# Designing a minibinder against a Bacteroidota anti-sigma factor antagonist

A lone phenylalanine is the only aromatic residue in the binding site on this anti-sigma factor antagonist from a Bacteroidota bacterium. The site is mostly helical, mixing aliphatic side chains with serines, threonines and several charged residues. The binder has 89 residues and three helices. All structures and binding effects described here are computed, not measured.

Target sequence: MSFNPDLNMTYSQEQHGKVLVFRLEGSLMGDTTQQQFKETLLRLLDAGQKNFILDMSAVRNVNSSGLGSLITLFSRTRSAGGEFILAALPANVRNLLHITRLDTVFTIKESVAEALQSVQ

Starting binder: MELSLIEELKYIFDAFKNFLKDLKKESKKKPGKKKAKRYIKLMSKLIKKISKVIKKHSKGKISDEELKKRFDKYLKELVGVIKKLIKSQ

Computed backbone of the complex, before any changes:
Amino acid sequence: MSFNPDLNMTYSQEQHGKVLVFRLEGSLMGDTTQQQFKETLLRLLDAGQKNFILDMSAVRNVNSSGLGSLITLFSRTRSAGGEFILAALPANVRNLLHITRLDTVFTIKESVAEALQSVQ
Amino acid sequence: MELSLIEELKYIFDAFKNFLKDLKKESKKKPGKKKAKRYIKLMSKLIKKISKVIKKHSKGKISDEELKKRFDKYLKELVGVIKKLIKSQ
Repeated sequence: MSFNPDLNMTYSQEQHGKVLVFRLEGSLMGDTTQQQFKETLLRLLDAGQKNFILDMSAVRNVNSSGLGSLITLFSRTRSAGGEFILAALPANVRNLLHITRLDTVFTIKESVAEALQSVQ
Repeated sequence: MELSLIEELKYIFDAFKNFLKDLKKESKKKPGKKKAKRYIKLMSKLIKKISKVIKKHSKGKISDEELKKRFDKYLKELVGVIKKLIKSQ
């Protein structure tokens, strides 16, 4: 399947001390890459990784499947005693979290740098 | 891009249904977590209440405004259950 940033996502990861930063690009629309991303984070959590930051600055869209995955990852990470932080939210994603009231649940930071400071 | 009221509420509803589905899968993999089962039951009840309100609206029995009001009430309760689940860890 060809990459279409309105329908698909890509991601990369980088370790920053005890924190793993994921940089997301495109759209969280329930495609195969989104499922792989979710399963990767769940395996890392089961293996002892506790702190995750999602750089969402290049995210275009999030549908209900994508939002559900974010809730799952947040809940699982916090249940394990870790931190799951959404950073650099585009305006449309911020509005989505507001209308769903999940802005009162998620830990949200304006930038990756701010998020890193909050868990160090 | 703006969504109609119904599309927006369905979007929200489906997101929480997806979360509940994941929670049920996790509960089966790790059956020793009794607190997760309680929260699954609470969320299932709330999702059922939301489904009934949406159905009443689709039949013309309540207005758009009343749908939003009742949906917002149950949405606040769902978010509250998520916060309790996290705190109970």

Every replacement is in the binder, and each variant is compared with the baseline, the best design up to that point.

Variant 1. M1N replaces the N-terminal methionine, which has no stable contact with the target. Binding is expected to increase relative to the baseline, and M1N is kept. Asn1 makes no lasting contact either, so the interface does not explain the gain.

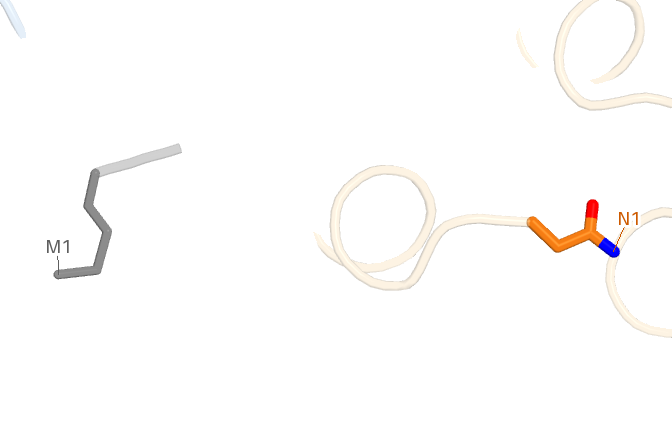
M1N, with the old binder overlaid on the new pose, the old side chain gray and the new orange; target residues, blue in close-ups, are too distant to appear. Each close-up shows one of several predicted models, with close polar atoms joined by dashes; the discussion ignores those that don't recur across predictions.

Variant 2. F19Y alters a helix 1 ring that lies against the target's Ile71, Thr72 and Ser75. Adding it should make binding tighter, so it joins the baseline. Tyr19 keeps all three contacts and hydrogen-bonds to Ser75, while the binder's Lys83 gains a bond to the target's Thr104 backbone. The hydroxyl probably helps by reaching a polar partner without sacrificing packing.

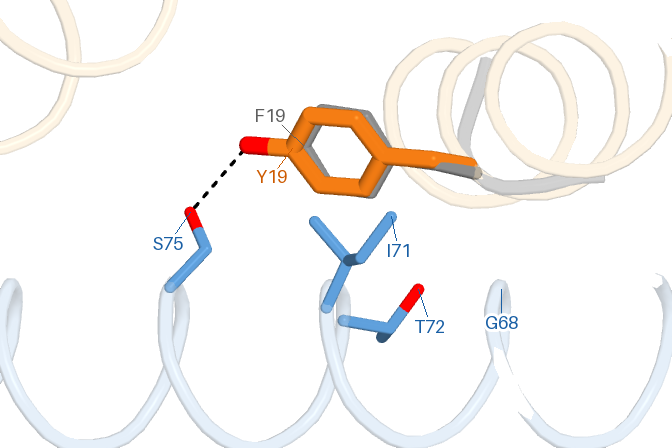
F19Y with target residues Gly68, Ile71, Thr72 and Ser75.

Variant 3. F16M, D22E and K76Y come together. In helix 1, Phe16 touches the target's Leu102, and Asp22 forms a salt bridge with its Lys38 and a hydrogen bond with its Thr72. In helix 3, Lys76 sits against the like-charged target Arg101. Predicted affinity falls sharply, and all three are dropped. Met16 still touches Leu102, Glu22 keeps the salt bridge but loses Thr72, and Tyr76 has no steady partner. The binder's Asn18 and Lys83 also lose bonds to the target backbone. Glutamate may be too long to serve both partners, but no replacement can be blamed individually.

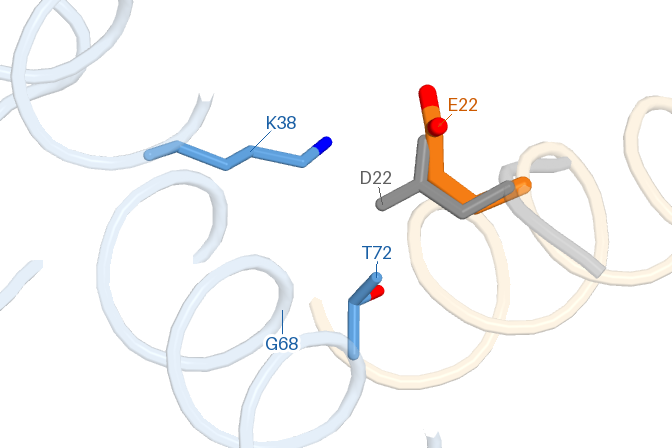
D22E with target residues Lys38, Gly68 and Thr72.

Variant 4. K48G removes a helix 2 side chain that does not engage the target. The computed call is that binding is about flat, and the baseline stands. Gly48 is also out of contact, and glycine's usual cost to a helix is not evident.

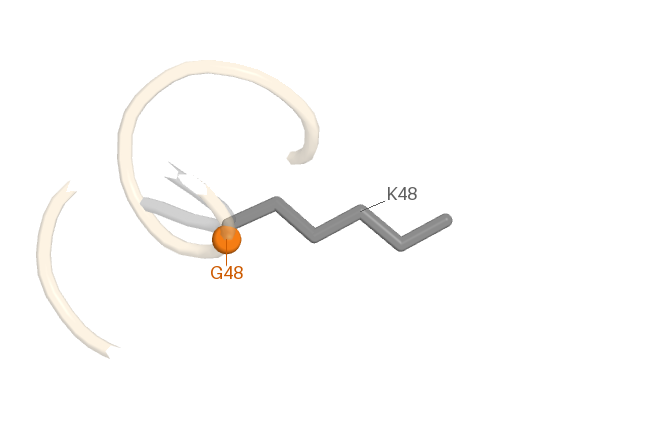
K48G, with no target residue near enough to draw.

Variant 5. Y11F takes the hydroxyl off a helix 1 tyrosine that hydrogen-bonds to the target backbone at Val62 and Asn63 and rests on Asn63, Ser64 and Leu96. Versus the baseline, it is predicted to bind about equally well, and it is not kept. Phe11 loses both bonds but preserves the packing, suggesting that the ring matters more than the hydroxyl.

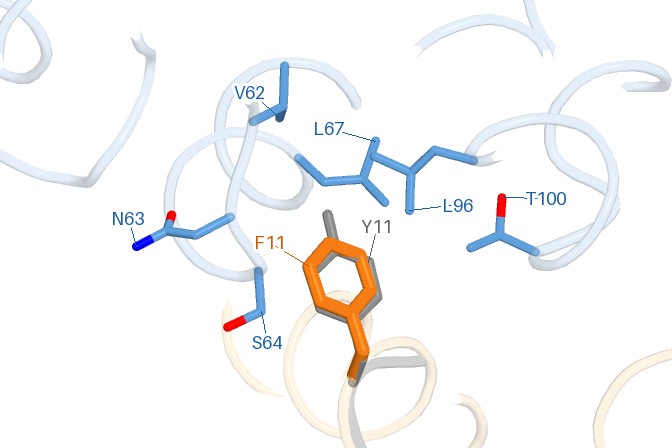
Y11F with target residues Val62, Asn63, Ser64, Leu67, Leu96 and Thr100.

Variant 6. E26Y replaces a helix 1 glutamate that forms a salt bridge with the target's Arg76. Binding is expected to increase, and this becomes the baseline. Tyr26 gives up the bridge but hydrogen-bonds to the target's Glu39 and packs against Glu39, Leu42 and Thr72. Covering more surface with a ring and a hydroxyl plausibly outweighs one ion pair.

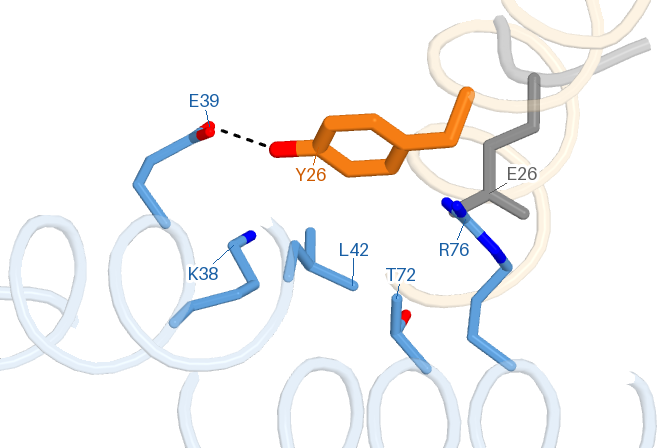
E26Y with target residues Lys38, Glu39, Leu42, Thr72 and Arg76.

Variant 7. Y11F returns on the new baseline, where Tyr11 has the same backbone bonds and also leans on the target's Val62 and Leu67. Adding it should make little difference to binding, and Tyr11 stays. Phe11 loses the bonds and the Val62 contact but holds the rest, again pointing to the ring as the useful part.

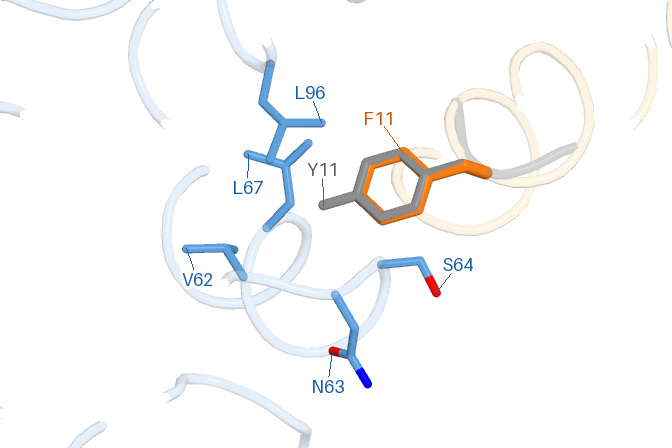
Y11F with target residues Val62, Asn63, Ser64, Leu67 and Leu96.

Variant 8. F16W enlarges the helix 1 ring that meets the target's Leu102. Predicted affinity goes down steeply, so Phe16 remains. Trp16 still touches Leu102, but the binder's Lys83 loses its hold on the target's Thr104, as it did in the variant containing F16M. The position may need phenylalanine's particular shape for helix 3 to sit well.

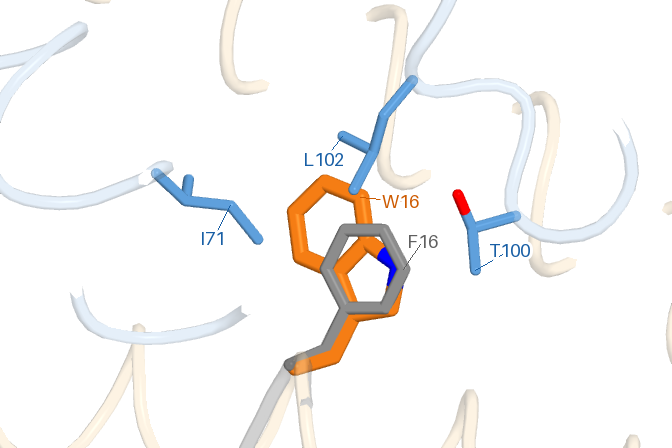
F16W with target residues Ile71, Thr100 and Leu102.

Variant 9. L3M, I12T and L85Y are combined. Leu3, in the N-terminal loop, has no stable target contact. Ile12 in helix 1 lies on the target's Ile99 and Thr100, and Leu85 in helix 3 grazes its Ser79. The prediction is that binding is up, and all three carry forward. Met3 brushes the target's Leu96 and Ile99, Thr12 retains only Thr100, and Tyr85 skims Ser75. The binder's Tyr11, Phe16 and Tyr26 gain the target's Thr100, Ile71 and Arg76, respectively, while helix 3 loses some contacts. Helix 1 may be seated better, though this variant cannot show which replacement is responsible.

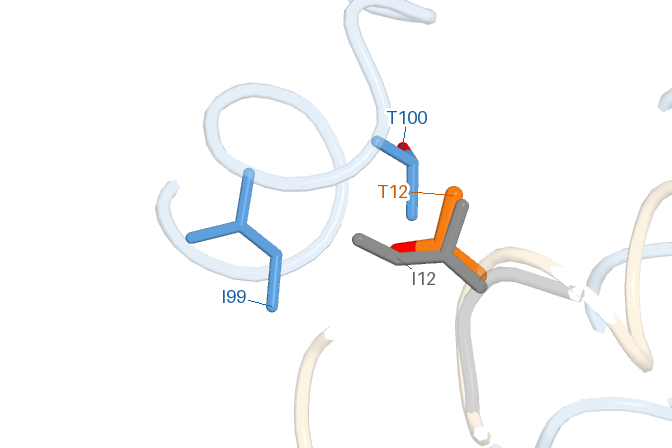
I12T with target residues Ile99 and Thr100.

Variant 10. L75Y changes a helix 3 leucine resting against the target's Arg101. Versus the baseline, it is predicted to bind much worse and is discarded. Tyr75 stays on Arg101 and hydrogen-bonds to the target's Thr100 backbone, but the binder's Tyr11 loses contact with Thr100. The larger ring may crowd this region at a cost the new bond cannot repay.

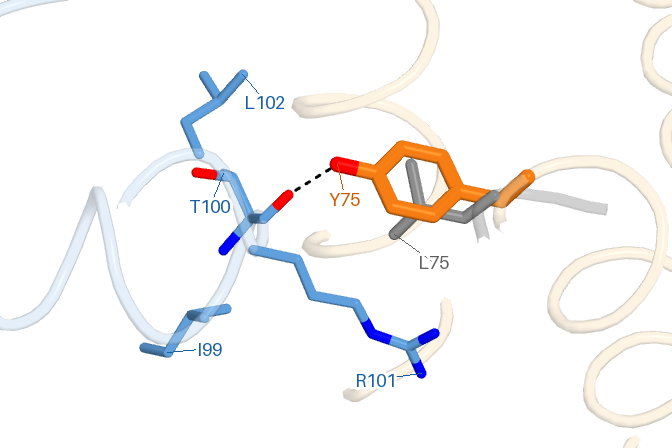
L75Y with target residues Ile99, Thr100, Arg101 and Leu102.

Variant 11. S58K puts a positive charge at a helix 2 position with no steady target partner. Binding is expected to stay roughly level, and the baseline is unchanged. Lys58 finds no partner either, which probably explains the lack of effect.

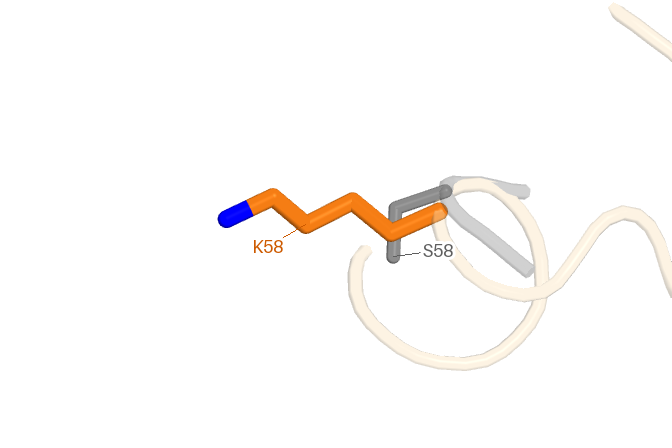
S58K, with no target residue near enough to draw.

Variant 12. I86L reshapes a helix 3 side chain that contacts the target's Phe74, Ser75 and Arg78. It should leave binding much the same, and Ile86 is retained. Leu86 keeps Phe74 and Ser75 but loses Arg78, while the binder's Lys83 and Gln89 gain hydrogen bonds to the target's Thr104 and Ser79. Either isomer appears to cover this patch adequately.

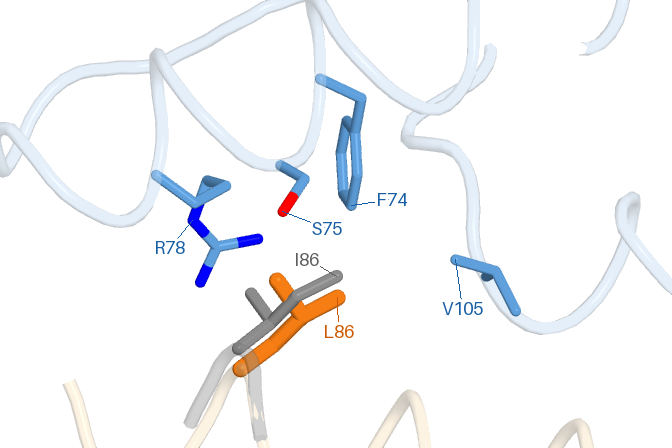
I86L with target residues Phe74, Ser75, Arg78 and Val105.

Variant 13. Y11F, V53I and I86L are made together. Tyr11 now bonds to the target backbone only at Val62, Val53 in helix 2 is out of contact, and Ile86 sits as before. Predicted affinity stays about the same, and none is adopted. Phe11 keeps its packing without the bond, Ile53 has no steady contact, and Leu86 again loses the target's Arg78. This agrees with the separate Y11F and I86L results.

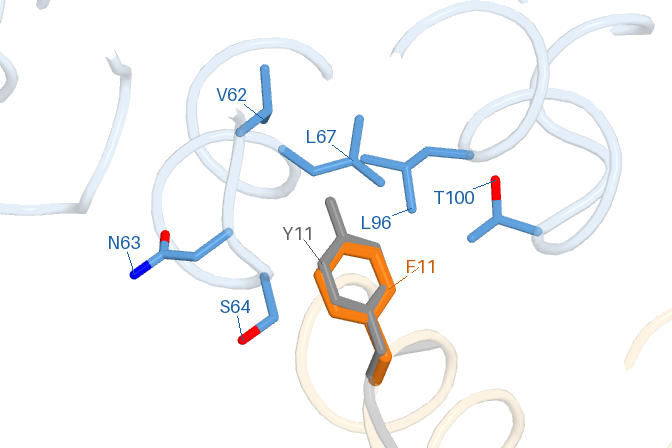
Y11F with target residues Val62, Asn63, Ser64, Leu67, Leu96 and Thr100.

Variant 14. R70L removes a helix 3 charge that has no lasting target contact. The computed call is essentially flat binding, so Arg70 stays. Leu70 is likewise out of contact, so the added hydrophobicity presumably has nothing on the target to act on.

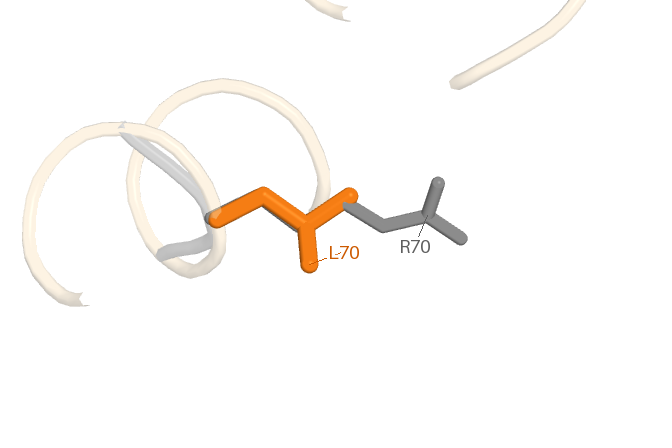
R70L, with no target residue near enough to draw.

Variant 15. M3I replaces the loop methionine that lightly touches the target's Leu96 and Ile99. Versus the baseline, it is predicted to bind worse, and Met3 remains. Ile3 makes no steady contact, like the original leucine. Methionine's longer, flexible chain may be what reaches this patch, although the contact is faint.

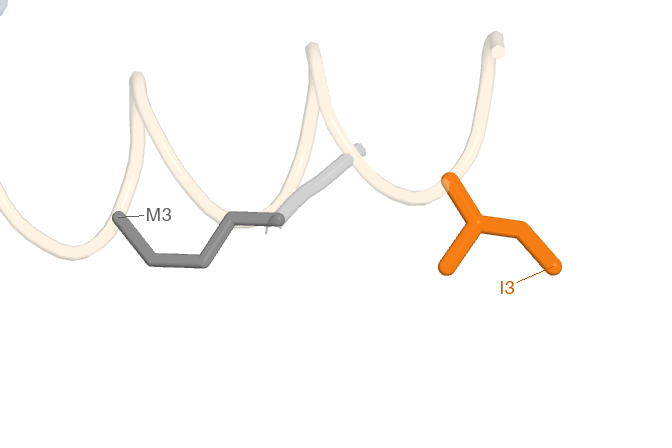
M3I, with the old binder overlaid on the new pose and no target residue near enough to draw.

Variant 16. E8L swaps a helix 1 glutamate lying against the target's Ile99 for a hydrophobic residue. Binding is expected to decrease greatly, and the replacement is rejected. Leu8 still meets Ile99, but the binder's Tyr11 and Tyr26 lose the target's Thr100 and Arg76, respectively. Losses so far apart suggest a shift of helix 1, though the local contact does not explain why.

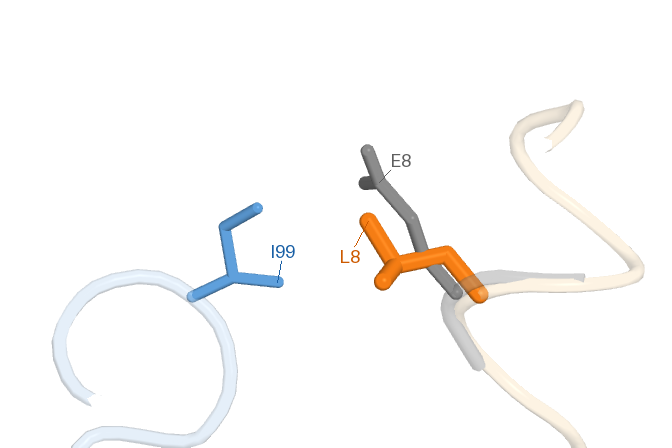
E8L with target residue Ile99.

The best design is variant 9, carrying M1N, L3M, I12T, F19Y, E26Y and L85Y. It is predicted to bind far better than the starting binder, and its modelled interface is confident.

Final binder: NEMSLIEELKYTFDAFKNYLKDLKKYSKKKPGKKKAKRYIKLMSKLIKKISKVIKKHSKGKISDEELKKRFDKYLKELVGVIKKYIKSQ

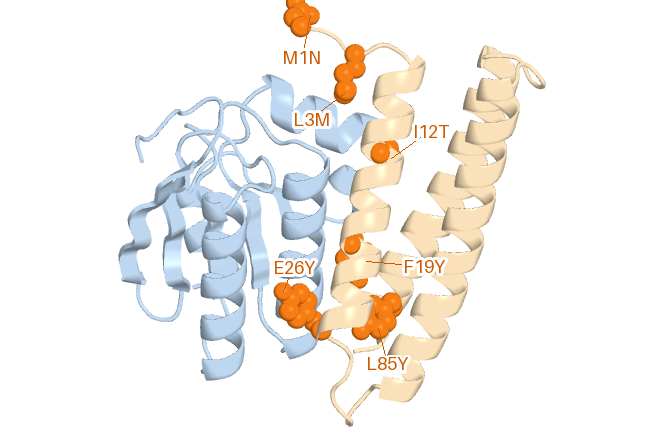
The final complex, with the target pale blue, the binder pale orange and side chains that differ from the start as orange spheres.

The predictions favor an interface carried by aromatic residues along binder helix 1. Position 11 takes tyrosine or phenylalanine against the target's Asn63, Ser64, Leu67 and Leu96, and position 16 favors phenylalanine against its Ile71 and Leu102. Tyrosines at 19 and 26 combine packing with hydrogen bonds to the target's Ser75 and Glu39. The models also favor keeping the binder's Glu8, Met3 and, more tentatively, Asp22, which links the target's Lys38 and Thr72.

On helix 3, the predictions favor leucine at 75 beside the target's Arg101, and isoleucine or leucine at 86 against its Phe74. They argue against tryptophan at 16, tyrosine at 75, leucine at 8 and isoleucine at 3. The replacements tried at binder positions 48, 53, 58 and 70, away from the interface, offer no predicted gain.